Tuning a minibinder against a bacterial CsbD family protein

The starting design is a 94-residue helical minibinder that rests its first and fourth helices against a bacterial CsbD family protein, possibly a single domain of it. All structures and binding effects described here come from computation, and none has been measured.

Target sequence: MADDKDLATEGGKDRVEGAGNVVGGRIRNAVGGATGNNSEQAKGKAQEVKGKVQDAIGKAKQRLDPNPGVDDK

Starting binder sequence: SKRMIRRILVIAEETREAVRKLAKEIKEEYGIKDPNFPENVGDLAAETAKELLMSSKSLVDRISKRFIRRAKKNGLPEIFAKAIIEAMVEKLLN

The predicted pose of the binder on its target:
Amino acid sequence: MADDKDLATEGGKDRVEGAGNVVGGRIRNAVGGATGNNSEQAKGKAQEVKGKVQDAIGKAKQRLDPNPGVDDK
Amino acid sequence: SKRMIRRILVIAEETREAVRKLAKEIKEEYGIKDPNFPENVGDLAAETAKELLMSSKSLVDRISKRFIRRAKKNGLPEIFAKAIIEAMVEKLLN
């Protein structure tokens, strides 16, 4: 019972952290593009990638919280 | 346990889909020609997520290095391979 709530809380934190990395990555990418700095563009994209993977894991943890997702098949 | 296995499979599938979509973006932005690249990288990420969830923490460095090596063999630039594995390690083991 408490374990399922902990997964939902963990998932929420992962999604918040992921969103922060997505925003930061987009800013860095835009700065790199405006200055023609391909290295900064790649770093910005990488940070965005990290954030999106973190978001996906957080989403998965939220799906694991008391979801009776077993279907009658 | 069935609960543990379900957790592993759900996380692996979400990771696969997210990484497949990201690899598709990277393929387009960086001109990667292999049409199977998004699926190959997504599958690799799902396998790696399962390994991280099933293995002792002493194997994390080995698993991470293997992921990076295999991702690079599929054509994924190292900077993105590192970003993906960092996210997985940070969120699957803590």
């Amino acid at each position: 019972m408490a374990d399922d709530k902990d997964l939902a809380t963990e998932g929420g934190k992962d999604r918040v952290e992921g969103a922060g990395n997505v925003v930061g990555g987009r800013i860095r990418n835009a700065v790199g593009g405006a200055t023609g700095n391909n290295s900064e563009q790649a770093k910005g994209k990488a940070q965005e990638v990290k954030g999106k993977v973190q978001d996906a894991i957080g989403k998965a943890k939220q799906r694991l919280d008391p979801n009776p997702g077993v279907d009658d098949k | 346990s069935k609960r543990m296995i379900r957790r592993i499979l759900v996380i692996a599938e979400e990771t696969r889909e997210a990484v497949r979509k990201l690899a598709k973006e990277i393929k387009e932005e960086y001109g990667i020609k292999d049409p199977n690249f998004p699926e190959n990288v997504g599958d690799l990420a799902a396998e790696t997520a399962k390994e991280l969830l099933m293995s002792s923490k002493s194997l994390v460095d080995r698993i991470s290095k293997r992921f990076i090596r295999r991702a690079k063999k599929n054509g994924l630039p190292e900077i993105f391979a590192k970003a993906i594995i960092e996210a997985m390690v940070e969120k699957l083991l803590n």

The binder's helix 4 follows a largely nonpolar stripe on the target, running from Ala42 through Ala46, Val49 and Val53 to Ile57. The binder's helix 1 covers the target's Ala60 and Leu64 and also reaches its Val49. Salt bridges border these surfaces, including those from binder Arg3 to target Asp4 and from binder Glu25 and Glu29 to target Lys45.

Every mutation is in the binder. Each variant is built on, and compared with, the best design so far, called the template.

1. Q: What happens with Arg3Gln in helix 1, together with Phe80Tyr and Ala83Leu in helix 4? A: The variant is predicted to bind much more weakly. Neutral Gln3 gives up the salt bridge to target Asp4. Tyr80 keeps the old contacts and adds target Val49, while Leu83 trades that valine for target Gln47. Helix 1 also loses touch with target Ala60 at positions 10 and 11. The missing charge or the extra bulk could be responsible, but their effects cannot be separated.

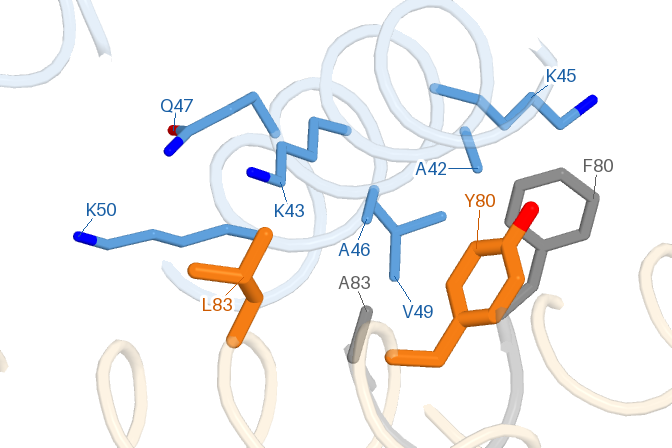
Phe80Tyr and Ala83Leu near target Lys45, Ala46, Gln47, Val49 and Lys50, with old side chains in gray, new ones in orange and target residues in blue. Only one of the repeated predictions is pictured each time, with dashes for its possible hydrogen bonds; some don't hold up in repeat predictions, and the text doesn't count them.

2. Q: How do Glu25Ala and Ile26Val in helix 1 fare alongside Ile79Thr in helix 4? A: Predicted binding is far weaker. Ala25 cannot form the glutamate's salt bridges to target Lys45 and Lys52, and Val26 loses an already faint contact. Ile79 lies against target Ala42, Lys43 and Ala46, whereas the smaller, more polar threonine only grazes Ala46. The binder shifts, perhaps because neighboring supports disappear together.

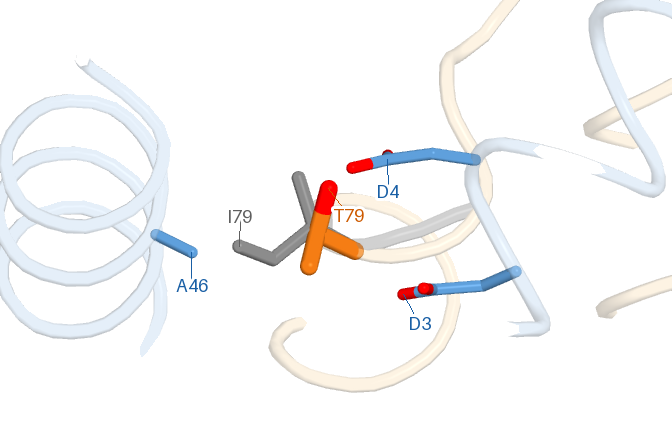
Ile79Thr with target Asp3, Asp4 and Ala46, the old binder overlaid on the new pose.

3. Q: What about Glu14Asp in helix 1, with Phe80His and Met88His in helix 4? A: This combination is expected to bind much more weakly. No reliable bound arrangement emerges, so the new contacts are unknown. In the template, Glu14 pairs with target Arg63, Phe80 rests on target Lys45 and Ala46, and Met88 brushes target Val53 and Ile57. Polar histidines may suit that greasy stripe poorly, though the shortened acid could also contribute.

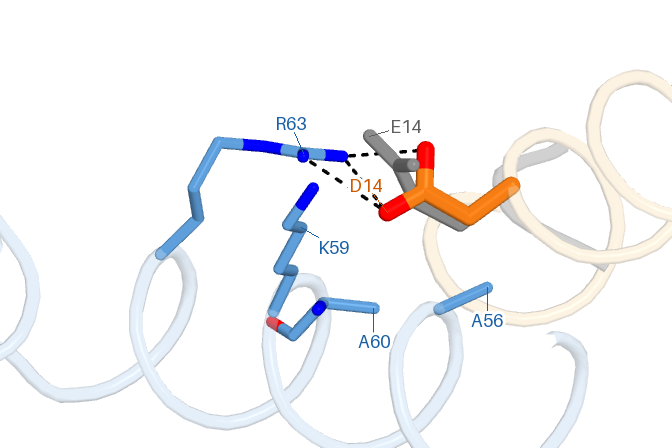
Glu14Asp beside target Ala56, Lys59, Ala60 and Arg63.

4. Q: What does Glu86Asp, in helix 4, do alone? A: Predicted binding is essentially unchanged, and the template stays. Aspartate keeps the negative charge but is one carbon shorter, and the salt bridge to target Lys50 fades to a slight touch. That bridge seems dispensable, possibly because binder Glu90 pairs with the same lysine.

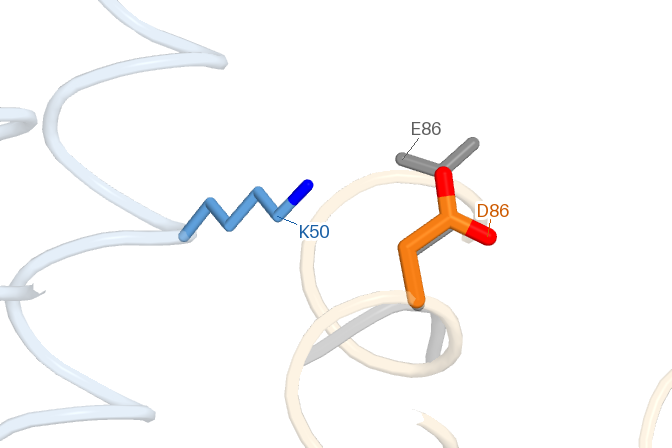
Glu86Asp next to target Lys50.

5. Q: How does Ile79Phe, in helix 4, compare with the template? A: It is predicted to bind more weakly. Where isoleucine nestles against target Ala42, Lys43 and Ala46, the flat ring only skims the alanines. Binder Phe80 gains target Val49, but binder Glu25 loses its bridge to target Lys45. Both side chains are hydrophobic, which suggests that shape matters here.

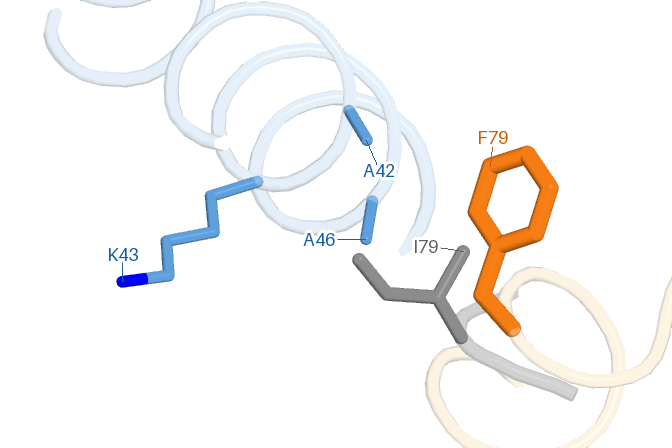
Ile79Phe beside target Ala42, Lys43 and Ala46.

6. Q: What follows from Arg3Asn, Ile11Phe and Ala18Trp, all in helix 1? A: Much weaker binding is predicted, with no trustworthy placement of the binder. Asparagine lacks the charge that Arg3 offers target Asp4. The aromatic rings replace Ile11, which meets target Ala60 and Leu64, and little Ala18, which sits close to target Lys52 and Ala56. Crowding is plausible, but there are no new contacts to confirm it.

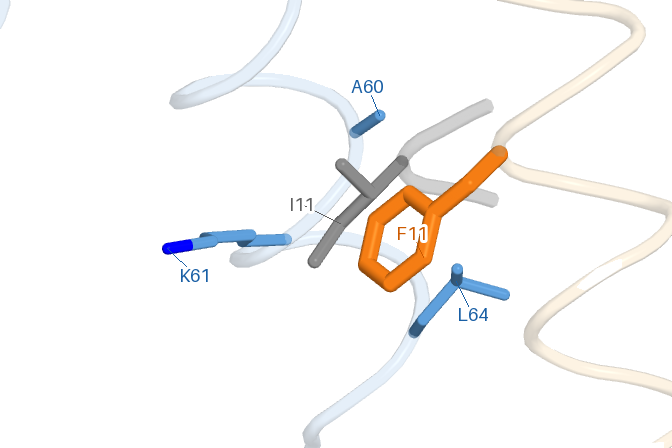
Ile11Phe near target Ala60, Lys61 and Leu64.

7. Q: And Arg6Gln, in the same helix? A: The variant is predicted to bind about as tightly as the template, which is retained. Arginine and glutamine both make only glancing contact with target Leu64. With no salt bridge to the target at stake, this positive charge appears to matter little.

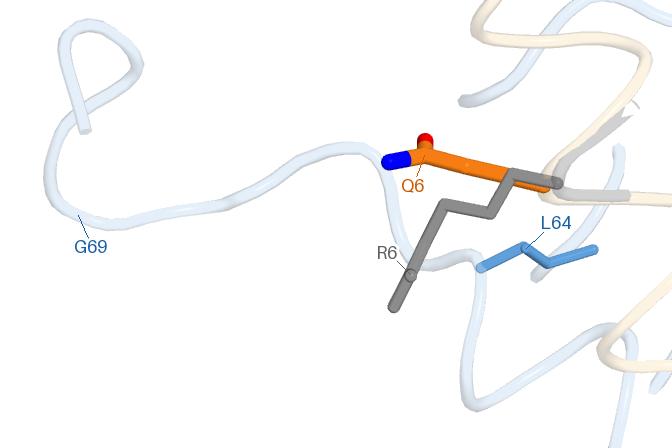
Arg6Gln with target Leu64 and Gly69.

8. Q: What is the effect of Ile79Lys in helix 4? A: The variant is predicted to bind far more weakly. Lysine keeps contact with target Ala42 but lets go of Lys43 and Ala46, and the distant bridge from binder Arg3 to target Asp4 is lost too. A flexible, positive side chain is probably a poor substitute for a branched hydrocarbon on a nonpolar patch flanked by target lysines.

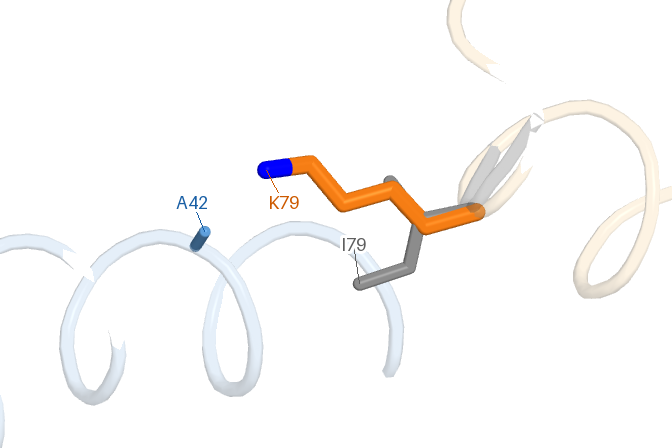
Ile79Lys beside target Ala42, the old binder overlaid on the new pose.

9. Q: What does Lys91Ala do, near the end of helix 4? A: It is predicted to bind more tightly and becomes the template. Alanine keeps the contact with target Ile57 and the backbone hydrogen bond to target Lys61, but drops the contact with target Gln54 and the salt bridges to target Asp14 and Glu17. Elsewhere, binder Glu86 settles against target Lys50, while binder Val10 and Ile11 leave target Ala60. These contacts do not readily explain the gain. Salt bridges may earn little here, since charged groups must shed water to form them.

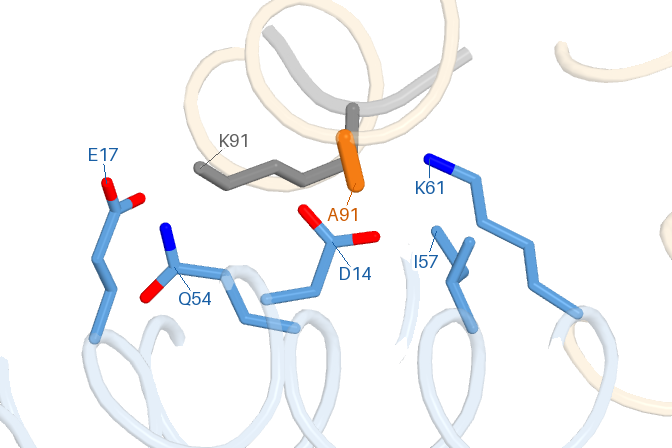
Lys91Ala among target Asp14, Glu17, Gln54, Ile57 and Lys61.

10. Q: What happens when Glu14Ala and Glu29Asp in helix 1 accompany the reversal Ala91Lys? A: This variant is predicted to bind more tightly, and all three mutations enter the template. Lys91 recovers its bridges to target Asp14 and Glu17. Ala14 gives up the bridge to target Arg63 and lightly meets target Ala56 and Ala60, while Asp29 only brushes its former partner, target Lys45. Because alanine outperformed lysine at position 91 on its own, the benefit probably comes from helix 1. Neither mutation there is isolated, though alanine does favor helices and suits a nonpolar surface.

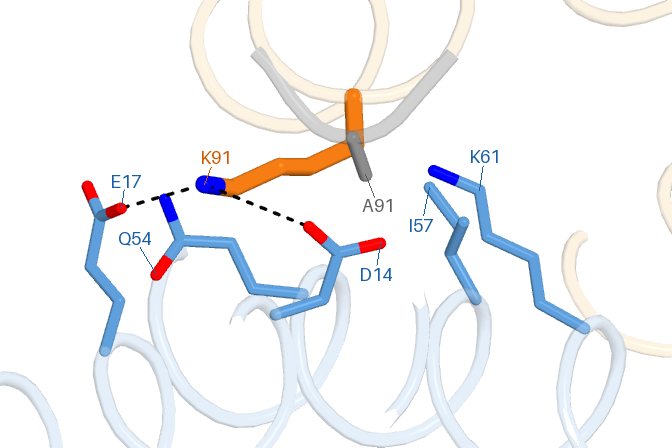
Ala91Lys among target Asp14, Glu17, Gln54, Ile57 and Lys61.

11. Q: How do Val10Ala and Ile11Met in helix 1 combine with Lys91Glu? A: Binding is predicted to be much weaker. Ala10 still meets target Leu64, and Met11 extends its reach to target Ala60 and Lys61. Glu91 exchanges the bridges to target Asp14 and Glu17 for one to target Lys61. Placing an acid near those target acids may be costly, but the helix 1 mutations remain suspects too.

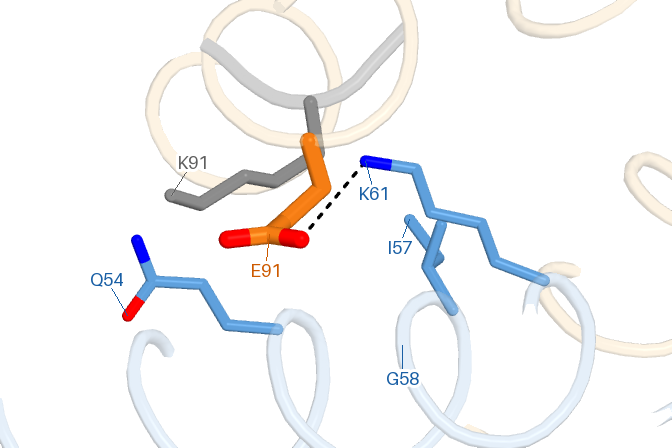
Lys91Glu with target Gln54, Ile57, Gly58 and Lys61, the old binder overlaid on the new pose.

12. Q: What about Ala14Met in helix 1, with Glu86Gln and Lys91His in helix 4? A: The prediction shows no real change in binding, so the template stands. Met14 spreads over target Lys59, Ala60 and Arg63, while neutral Gln86 loses the bridge to target Lys50. His91 replaces the lysine's salt bridges with hydrogen bonds to target Asp14, Glu17 and Gln54. Either each swap is tolerated or gains and losses cancel.

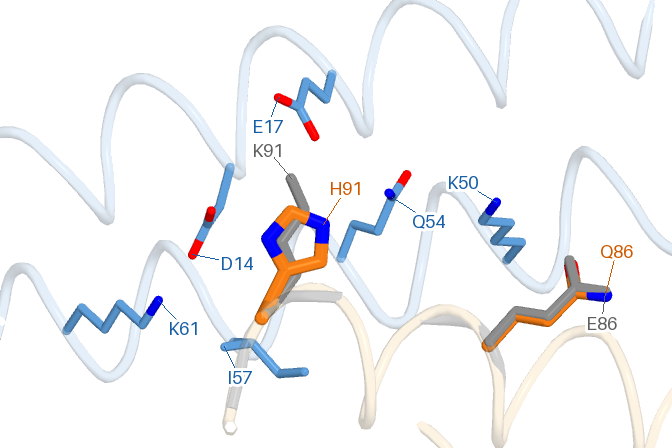
Lys91His and Glu86Gln with target Asp14, Glu17, Lys50, Gln54, Ile57 and Lys61.

13. Q: What comes of Leu59Lys in helix 3, Met88Ile in helix 4 and Leu93Lys in the tail? A: The variant is predicted to bind more weakly. Positions 59 and 93 have no lasting target contact before or after, and Ile88 skims target Val53 and Ile57 just as methionine does. However, binder Leu92 comes off target Ile57, and binder Arg7 off target Leu7. The effect may be indirect, through the binder's own packing.

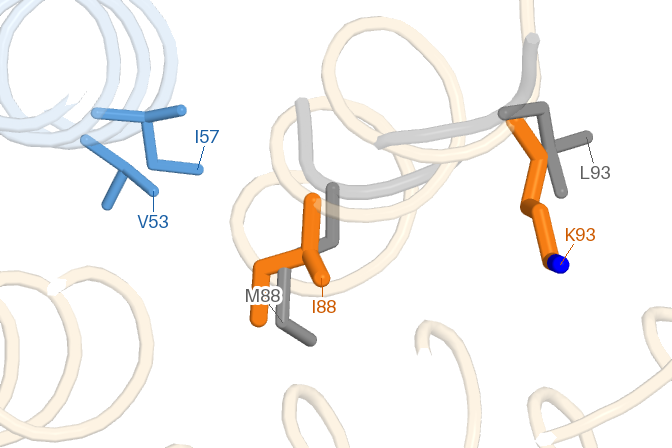
Met88Ile and Leu93Lys, shown with target Val53 and Ile57.

14. Q: How does Glu86Asp fare on the current template? A: Predicted binding again stays about level, and the mutation is not kept. Aspartate still leans on target Lys50 but forms no salt bridge, supporting the idea that this pairing is optional.

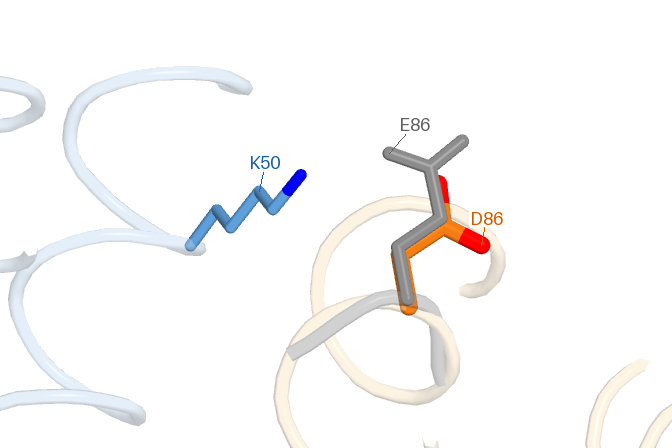
Glu86Asp and target Lys50.

15. Q: What happens with Arg3Trp in helix 1, plus Ile84Val and Lys91Arg in helix 4? A: Far weaker binding is predicted. Trp3 loses the bridge to target Asp4 and finds no stable replacement, while the shorter Val84 loosens its hold on target Val49. Arg91 reproduces the lysine's contacts, so suspicion falls mainly on the other mutations, without singling out either.

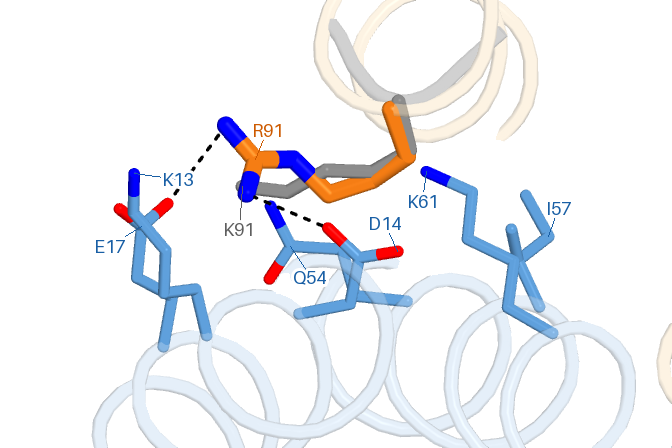
Lys91Arg among target Lys13, Asp14, Glu17, Gln54, Ile57 and Lys61.

16. Q: What does Thr15Val do in helix 1? A: It is predicted to bind about as tightly as the template and is not adopted. Swapping a hydroxyl for a methyl turns a light touch on target Ile57 into real packing. The chemistry matches, but the added contact brings no evident benefit.

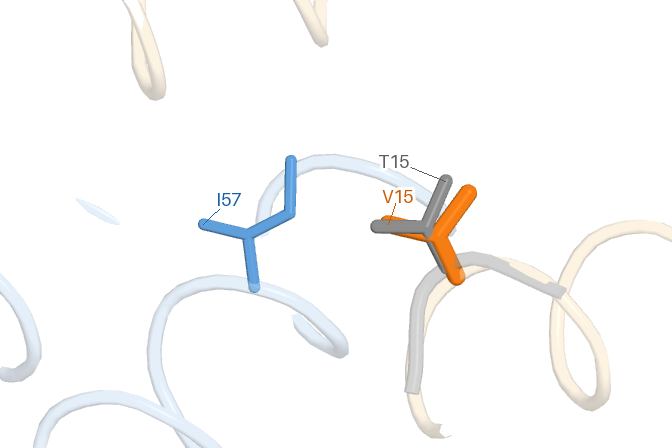
Thr15Val beside target Ile57.

The best design overall is variant 10, which differs from the start only by Glu14Ala and Glu29Asp. It is predicted to bind much more tightly than the starting design, and its interface is modelled with confidence.

Final binder sequence: SKRMIRRILVIAEATREAVRKLAKEIKEDYGIKDPNFPENVGDLAAETAKELLMSSKSLVDRISKRFIRRAKKNGLPEIFAKAIIEAMVEKLLN

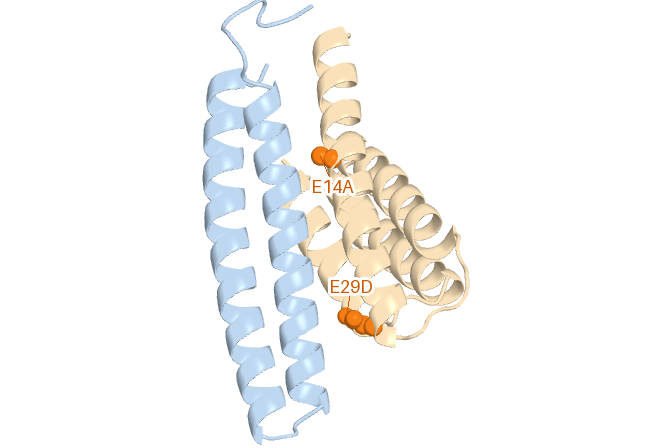
The whole final complex, with the target in pale blue, the binder in pale orange and side chains that differ from the start as orange spheres.

For this target, the predictions favor a close-fitting nonpolar surface. Binder Ile79, Phe80, Ala83, Ile84, Ala87, Leu92 and Leu22 cover the target stripe from Ala42 to Ile57, while binder Arg7, Val10 and Ile11 cover target Leu64. The clearest preference is at binder position 79, where branched isoleucine beats both an aromatic ring and a lysine.

Among the binder's charges, Arg3 facing target Asp4 and Glu25 facing target Lys45 look worth keeping, although they were only changed alongside other residues. The salt bridges from binder positions 14, 29 and 86 appear unnecessary, and the best design has shorter side chains at 14 and 29. Binder position 91 accepts alanine, lysine and apparently histidine, all retaining the contact with target Ile57 and the backbone hydrogen bond to target Lys61.

More tentatively, the predictions argue against an acid at binder position 91, bulky additions at 11, 18 and 83, and polar residues along the nonpolar stripe. They favor a good fit over simply adding contacts or salt bridges.